# Side-chain changes in a nanobody designed against intraflagellar transport protein 56-like protein

The target is intraflagellar transport protein 56-like protein from Bilateria, possibly a single domain of it.

Target sequence: MGQFFYSAKAFDLLEKIDTNPEYWEGKRGACCGLFQMIVAKKEPKEMIHEIFTLLRNSSNPQTEQIIKVMKNWGKENNVIV

Starting nanobody (VHH), numbered sequentially along the chain: QVQLVESGGGLVQAGGSLRLSCAASGRTSSITIMGWFRQAPGKEREFVAAISIRRGSTYYADSVKGRFTISRDNAKNTVYLQMNSLKPEDTAVYYCAAVTVMRDRSGGLEPSFYWGQGTQVTVSS

Co-folded model of the target and the binder:
Amino acid sequence: MGQFFYSAKAFDLLEKIDTNPEYWEGKRGACCGLFQMIVAKKEPKEMIHEIFTLLRNSSNPQTEQIIKVMKNWGKENNVIV
Amino acid sequence: QVQLVESGGGLVQAGGSLRLSCAASGRTSSITIMGWFRQAPGKEREFVAAISIRRGSTYYADSVKGRFTISRDNAKNTVYLQMNSLKPEDTAVYYCAAVTVMRDRSGGLEPSFYWGQGTQVTVSS
């Protein structure tokens, strides 16, 4: 599993335990990096579901807009989202 | 570099109790969280419990709330998992985990996971 996925999981755990905006920012960045790897076919496209899970663990208002962009990609690439 | 050593696993009857320990060594000053994950045969590794080293706040998986308690001894760089009312479905290899947070040259946060080798917990009916 690539370094973006493990970084995103680490930020997710940090965010659960302590409220710090940098943890959300780090999780968002790691999730976007993982998505870019999926688009580049360096990670399996099924990993997009892991991204949705990690993002939805946050109550940040940006979450659904980010997910919407990724869902549109998934539909165009035959990934059930 | 962080090294984690688990102890306290074993065989116990359903309804019984067991206490796991995890001692951290190496560059422990950057550790922000210590906690426990577990992996049963044929299943993915799942989160169990975590504690903030500095703040002492805790977080538990729903499946263990009320039965398991995580605690810390910062002087020994050690965390404990008290497991009560054990059930056969708690049978797994339990892994200690630590999350470190450092800043890169750009000022961004760089977290890392460190893992122990695991300790077997077996709960018989």

All structures and effects described here come from computation, and none has been measured experimentally.

## 1. Arg55Ser

Arg55, in the binder's CDR2, packs against target Asp18 and forms a salt bridge with it. Where Arg55Ser is made, the binder's predicted affinity is essentially preserved. Serine only grazes Asp18, and binder Ser57 loses its hydrogen bond to the backbone of target Ile17. The salt bridge seems to add little, perhaps because water competes for both charges. The starting sequence remains the working design.

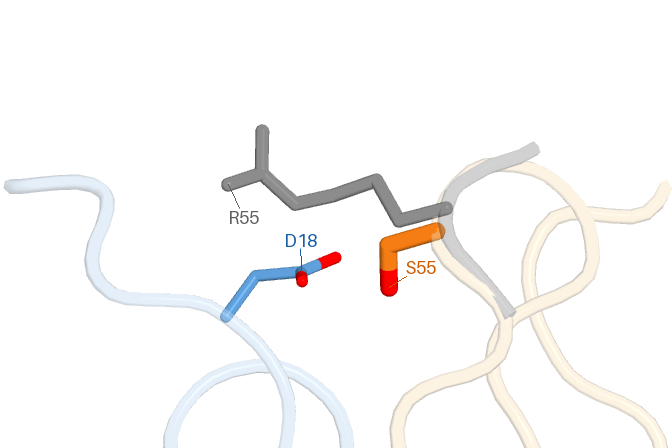
Arg55Ser near target Asp18, with the old side chain in gray, the new one in orange and target residues in blue. Each close-up shows one of several predicted models, with close polar atoms joined by dashes; the text goes by what most predictions agree on, which may be fewer bonds.

## 2. Ser57Asn/Val99Ile

Binder Ser57 (CDR2) hydrogen-bonds to the backbone of target Ile17, and Val99 (CDR3) rests against target Leu14. Predicted binding strength for the Ser57Asn/Val99Ile variant is higher than for the working design. Asn57 keeps the hydrogen bond, and Ile99 reaches target Ala10 and Leu13 as well as Leu14, although binder Phe113 loses Leu13. The extra carbon plausibly covers more of this nonpolar helix face, but neither change can be credited alone. Both are carried forward.

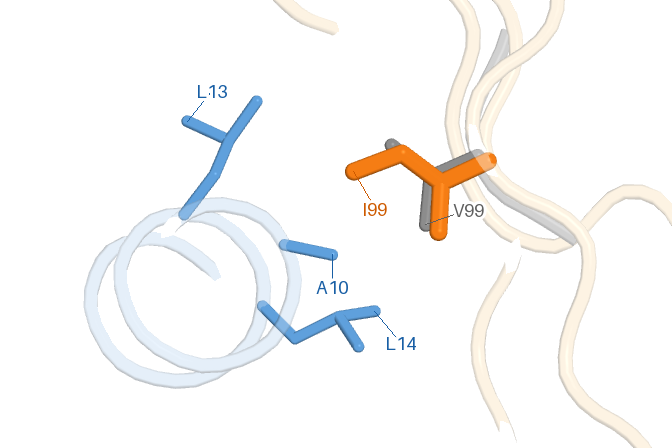
Val99Ile with target Ala10, Leu13 and Leu14.

## 3. Pro111Met

Consider Pro111Met, which replaces a CDR3 proline lying against target Ser7, Ala10 and Phe11. Relative to the working design, predicted affinity is greatly lowered. The complex can no longer be modelled with confidence, so the contacts of methionine are unknown. Proline may both shape the loop and fit closely against the helix, roles that a long, flexible side chain would fill poorly. Pro111 is retained.

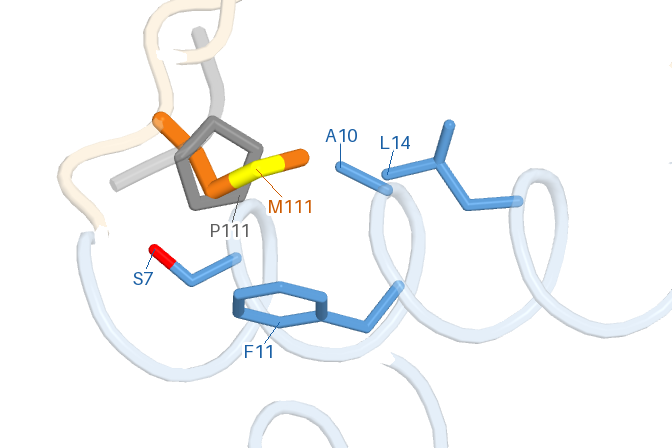
Pro111Met with target Ser7, Ala10, Phe11 and Leu14.

## 4. Arg55Phe

Here an aromatic ring replaces the CDR2 arginine that pairs with target Asp18. With Arg55Phe, computed affinity holds about steady. Phenylalanine cannot form the salt bridge and makes only marginal contact with Asp18. Since a small polar residue and a large nonpolar one are both tolerated, position 55 probably contributes little. The working design keeps arginine.

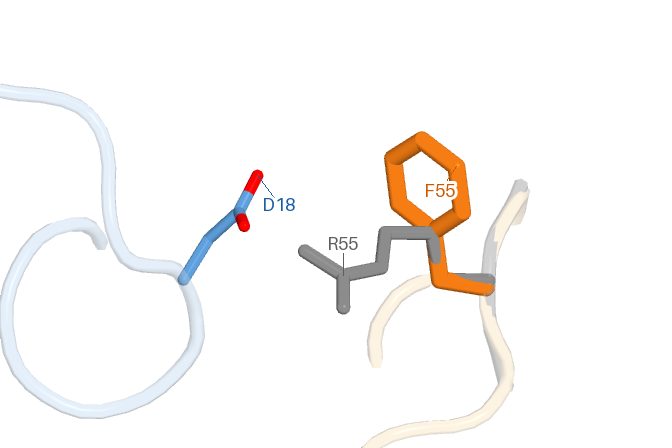
Arg55Phe beside target Asp18.

## 5. Ile33Val/Phe113Leu

Binder Ile33 (CDR1) contacts target Leu13, Leu14 and Ile17, while Phe113 (CDR3) lies against target Lys9 and Ala10. The Ile33Val/Phe113Leu variant is predicted to bind more weakly than the working design. Val33 keeps all three partners, and binder Phe37 and Ala50 gain contact with target Leu13 and Ile17, respectively. Leu113, however, has no stable partner. This points toward position 113, though the paired changes cannot establish it. Neither is kept.

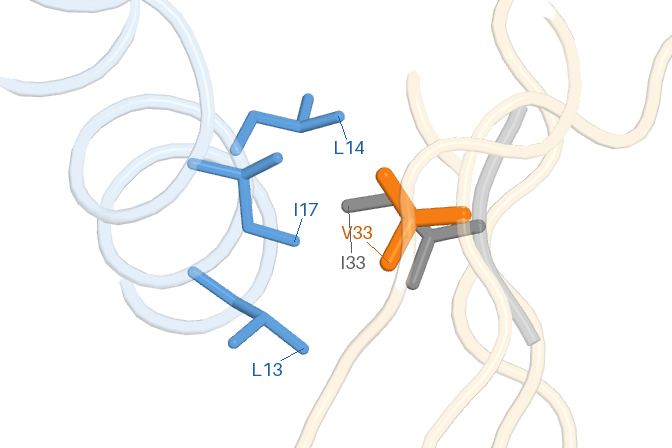
Ile33Val with target Leu13, Leu14 and Ile17.

## 6. Ile33Ala

Consider Ile33Ala, which trims the CDR1 side chain touching target Leu13, Leu14 and Ile17 to a methyl group. Against the working design, modelled affinity is raised. Ala33 merely brushes Leu14 and Ile17, and binder Val101 loses Leu14. In exchange, framework Phe37 meets target Leu13, and CDR2 residues Ala50 and Asn57 pack against target Ile17. Removing bulk may let the helix settle closer to the surrounding binder surface. This becomes the working design.

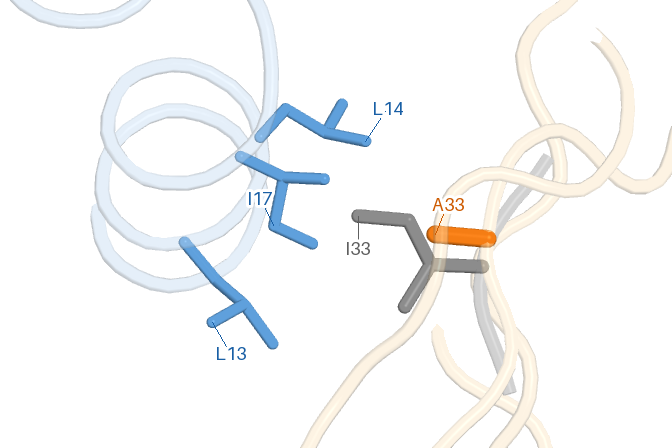
Ile33Ala with target Leu13, Leu14 and Ile17.

## 7. Phe113Ile

The ring of binder Phe113 covers target Lys9 and Ala10. Where Phe113Ile is made, predicted affinity falls steeply. Isoleucine keeps only Ala10. The losses extend to CDR2, where Ala50 leaves target Leu13, and Asn57 loses both its packing against target Ile17 and a hydrogen bond it makes to target Asp18. A short, branched side chain probably lacks the reach and flat surface of the ring. The change is discarded.

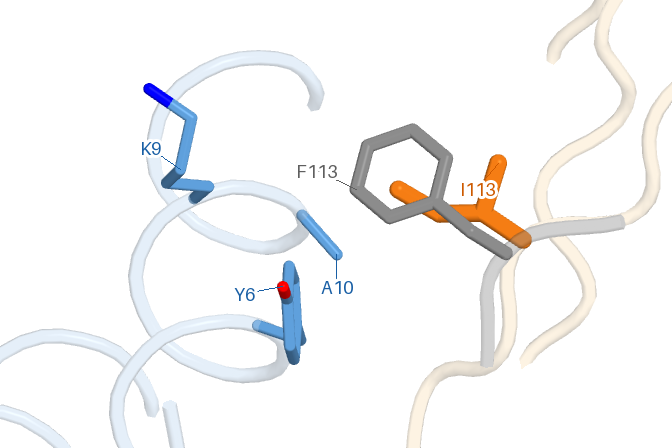
Phe113Ile with target Tyr6, Lys9 and Ala10.

## 8. Thr32Leu/Ile99Leu

Binder Thr32 (CDR1) touches target Leu14, and Ile99 (CDR3) spans target Ala10, Leu13 and Leu14. Computed binding strength for Thr32Leu/Ile99Leu is far below that of the working design. Leu32 adds target Tyr23, but Leu99 gives up Leu13. Binder Phe37 also loses Leu13, Phe113 loses target Lys9, and the bond from Asn57 to target Asp18 breaks. Extra bulk at 32 or altered branching at 99 could displace the helix, and the two cannot be separated here. Neither change is kept.

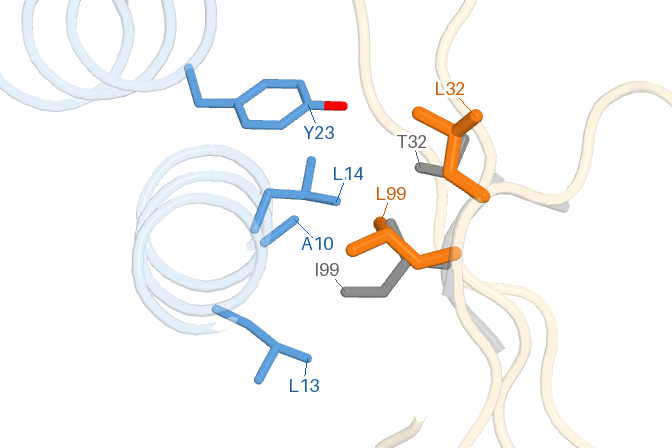
Thr32Leu/Ile99Leu with target Ala10, Leu13, Leu14 and Tyr23.

## 9. Pro111Leu

Consider Pro111Leu, at the CDR3 position that meets target Ser7, Ala10 and Phe11. Compared with the working design, expected affinity is sharply lowered. Leucine retains Ala10 and Phe11 but not Ser7. Binder Thr32 also loses target Leu14, and Phe37 and Ile99 lose target Leu13. Together with the methionine result, this suggests that the site needs the compact, rigid proline ring and that nonpolar character is not enough. Proline stays.

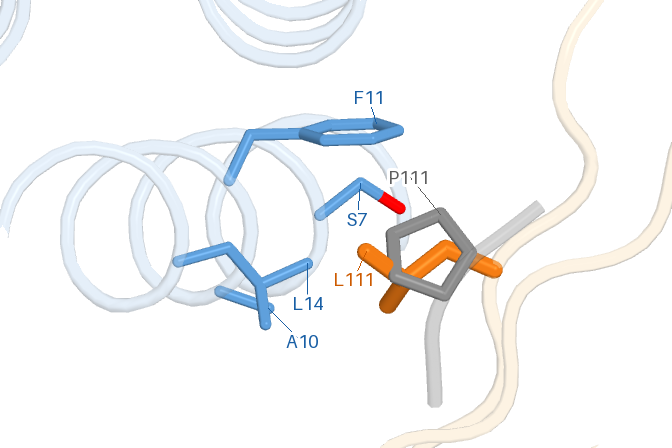
Pro111Leu with target Ser7, Ala10, Phe11 and Leu14.

## 10. Arg103Lys/Leu109Lys

In the binder's CDR3, Arg103 forms a salt bridge with target Glu22, and Leu109 sits against target Phe11, Glu22 and Tyr23. When Arg103Lys/Leu109Lys is introduced, predicted affinity slips. Lys103 makes no lasting contact, while Lys109 takes over the salt bridge but leaves both aromatic residues. Binder Tyr59 gains target Ile17, and Ala50 loses target Leu13. Moving the charge pair probably does not repay the lost nonpolar packing, although either change may contribute. Both are dropped.

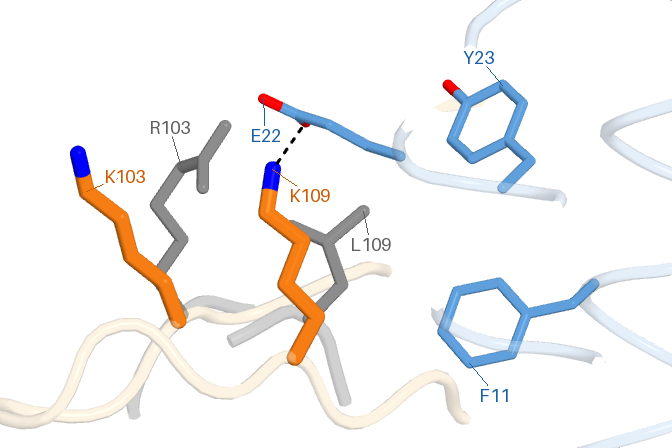
Arg103Lys/Leu109Lys with target Phe11, Glu22 and Tyr23.

## 11. Phe113Leu

Phe113Leu is now made alone, removing the binder ring that rests on target Lys9 and Ala10. Modelled binding strength is much lower than for the working design. Leucine again finds no stable contact, binder Ala50 loses target Ile17, and Asn57 loses its bond to target Asp18. This change could therefore account for the decline in design 5, though the background differs. Like isoleucine, leucine seems too small to stand in for the ring, and it is not kept.

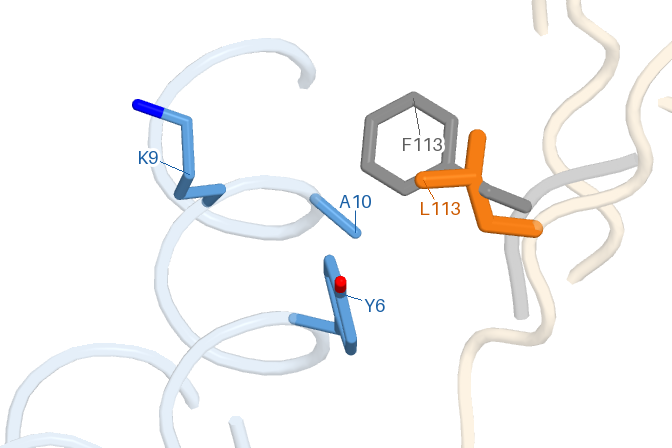
Phe113Leu with target Tyr6, Lys9 and Ala10.

## 12. Ser52Gly

Consider Ser52Gly, which removes a CDR2 side chain in light contact with target Ile17 and Asp18. Relative to the working design, predicted affinity is neither clearly raised nor lowered. Glycine still skims Ile17, while binder Asn57 loses its hydrogen bond to Asp18. Neither the serine nor that bond appears essential, possibly because water can satisfy the aspartate instead. The working design is unchanged.

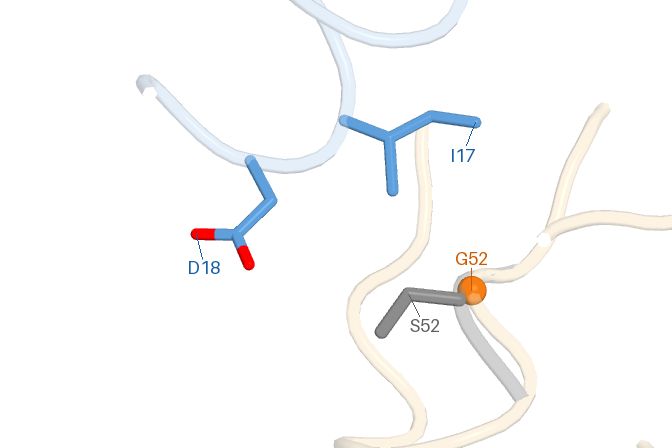
Ser52Gly with target Ile17 and Asp18.

## 13. Tyr59Asn

Tyr59, in the binder's CDR2, lies against target Lys16. Where Tyr59Asn is made, computed affinity declines. Asparagine still touches Lys16 and adds a hydrogen bond to its backbone. Binder Phe47, Ser52 and Phe113 gain target Lys16, Ile17 and Leu13, respectively, but Ala50 and Asn57 lose Ile17, and Asn57 loses its bond to target Asp18. The new hydrogen bond seems a poor exchange for a large surface against the nonpolar stem of the lysine. Tyrosine is retained.

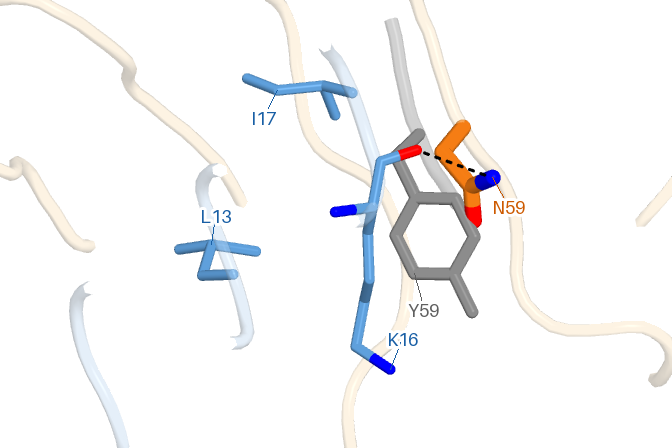
Tyr59Asn with target Leu13, Lys16 and Ile17.

## 14. Ala50Ser

The methyl group of binder Ala50 (CDR2) meets target Leu13 and Ile17. Binding of the Ala50Ser variant is predicted to be weaker than that of the working design. Serine keeps only Leu13, and binder Asn57 also loses Ile17, which Ser52 now touches. A hydroxyl next to two aliphatic side chains probably sheds water without finding a replacement partner. Alanine stays.

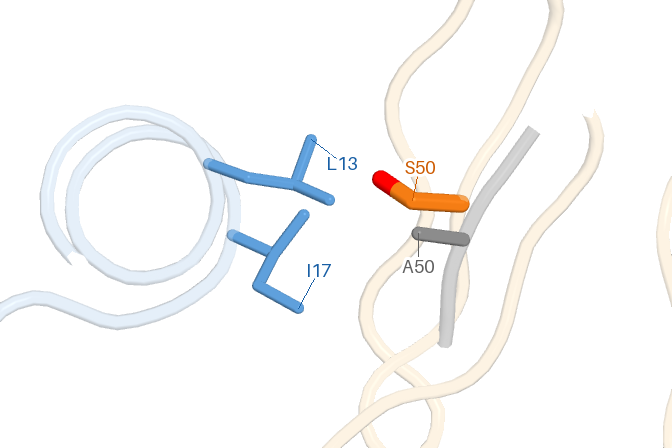
Ala50Ser with target Leu13 and Ile17.

## 15. Tyr59Gly

Consider Tyr59Gly, which deletes the binder side chain covering target Lys16. Predicted affinity is lowered relative to the working design. Glycine loses Lys16 and has only glancing contact with target Ile17. Binder Asn57 no longer packs against Ile17, though Phe113 gains target Leu13. As with asparagine, the likely cost is the loss of nonpolar bulk at this end of the helix. The change is not adopted.

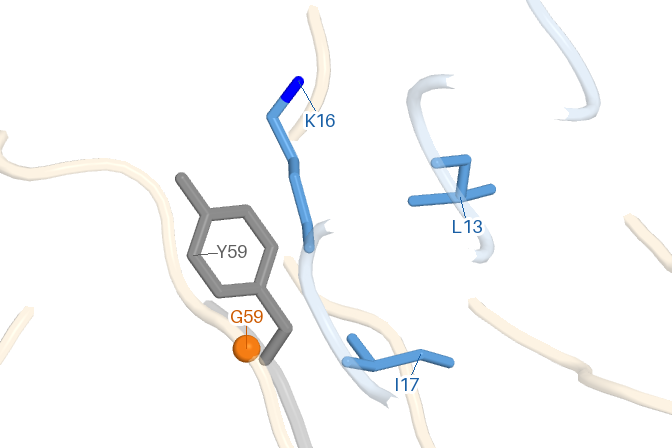
Tyr59Gly with target Leu13, Lys16 and Ile17.

## 16. Phe113Tyr

This change adds a hydroxyl to the CDR3 ring that contacts target Lys9 and Ala10. With Phe113Tyr, modelled affinity drops, though less than with leucine or isoleucine. Tyrosine keeps Ala10 but loses Lys9, while binder Tyr59 gains target Ile17. The hydroxyl makes no hydrogen bond to the target and may shift the ring, so aromatic character alone appears insufficient. The working design keeps phenylalanine.

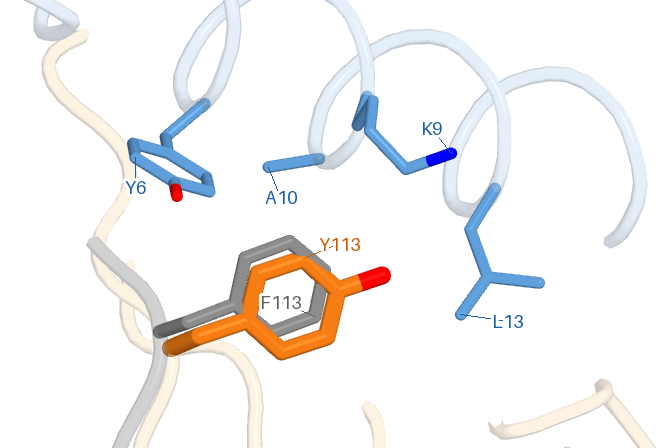
Phe113Tyr with target Tyr6, Lys9, Ala10 and Leu13.

## 17. Phe113Trp

Here an indole replaces the binder's phenyl ring over target Lys9 and Ala10. Computed binding strength for the Phe113Trp variant is higher than for the working design. Tryptophan keeps both contacts, extends to target Tyr6 and Leu13, and hydrogen-bonds to the Tyr6 backbone, while binder Phe37 loses Leu13. The indole probably suits this site because it combines a broader flat surface with a well-placed NH donor. The change is carried forward.

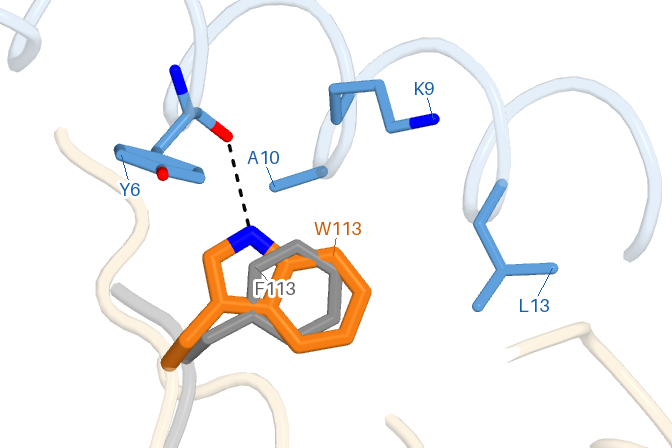
Phe113Trp with target Tyr6, Lys9, Ala10 and Leu13.

## 18. Ser52Asn/Met102Val

Consider Ser52Asn/Met102Val. In the working design, binder Ser52 now hydrogen-bonds to target Asp18, whereas Met102 (CDR3) has no consistent target contact. Predicted affinity is left about where it was. Asn52 only brushes target Ile17, Asp18 and Tyr23, and Val102 likewise has no stable partner. Binder Asn57 loses its bond to Asp18, and Phe37 regains target Leu13. Hydrogen bonds to Asp18 again seem dispensable, although the two changes could offset each other. Neither is adopted.

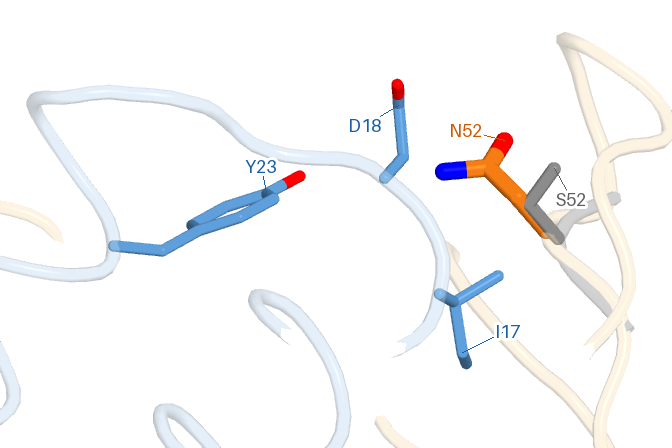
Ser52Asn with target Ile17, Asp18 and Tyr23.

## 19. Tyr59Leu

Binder Tyr59 now packs against both Lys16 and Ile17 of the target. Where Tyr59Leu is made, expected affinity is roughly preserved. Leucine maintains both contacts. Set beside the asparagine and glycine results, this suggests that the position needs nonpolar bulk but neither a ring nor a hydroxyl. The working design keeps tyrosine.

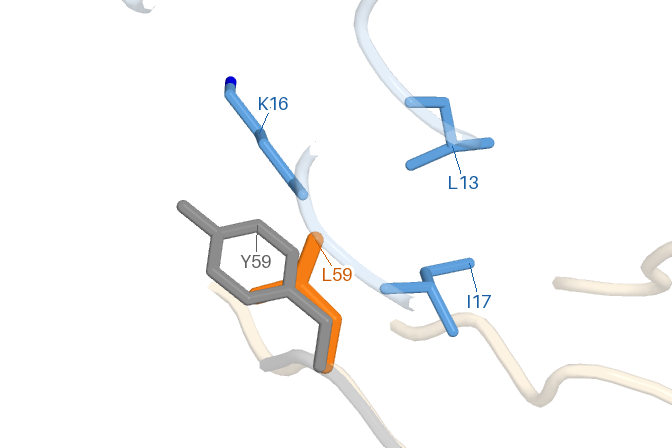
Tyr59Leu with target Leu13, Lys16 and Ile17.

## Final design and what the target favors

The best design overall is design 17, which carries Ile33Ala/Ser57Asn/Val99Ile/Phe113Trp. Its interface is modelled with confidence, and it is predicted to bind far more strongly than the starting nanobody.

Final sequence: QVQLVESGGGLVQAGGSLRLSCAASGRTSSITAMGWFRQAPGKEREFVAAISIRRGNTYYADSVKGRFTISRDNAKNTVYLQMNSLKPEDTAVYYCAAITVMRDRSGGLEPSWYWGQGTQVTVSS

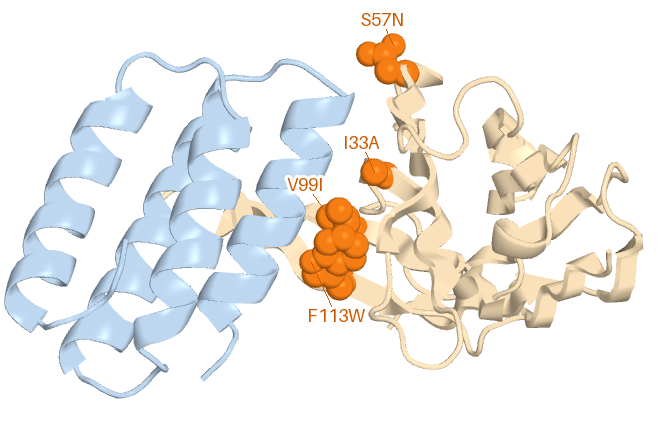
The final complex, with the target in pale blue, the binder in pale orange and the side chains that differ from the start as orange spheres.

The predictions favor close nonpolar packing along the target helix face formed by Ala10, Leu13, Leu14 and Ile17. On the binder, this means alanine at 33 and 50, alongside Thr32, framework Phe47 and Ile99, whose benefit is seen only together with Asn57. Toward the start of the helix, they favor proline at 111 against target Ser7, Ala10 and Phe11, and tryptophan at 113, reaching from target Tyr6 to Leu13. At the other end, binder position 59 is best served by a sizeable side chain with nonpolar surface, such as tyrosine or leucine, over target Lys16 and Ile17. Binder Leu109, against target Phe11 and Tyr23, and Arg103, paired with target Glu22, are favored over lysines, though they are tested only jointly.

Polar contacts with target Asp18 appear to matter less, and binder positions 52 and 55 tolerate the changes tried. The predictions argue against replacing Pro111, placing leucine, isoleucine or tyrosine at 113, adding a hydroxyl at 50, reducing 59 to asparagine or glycine, and combining leucines at 32 and 99.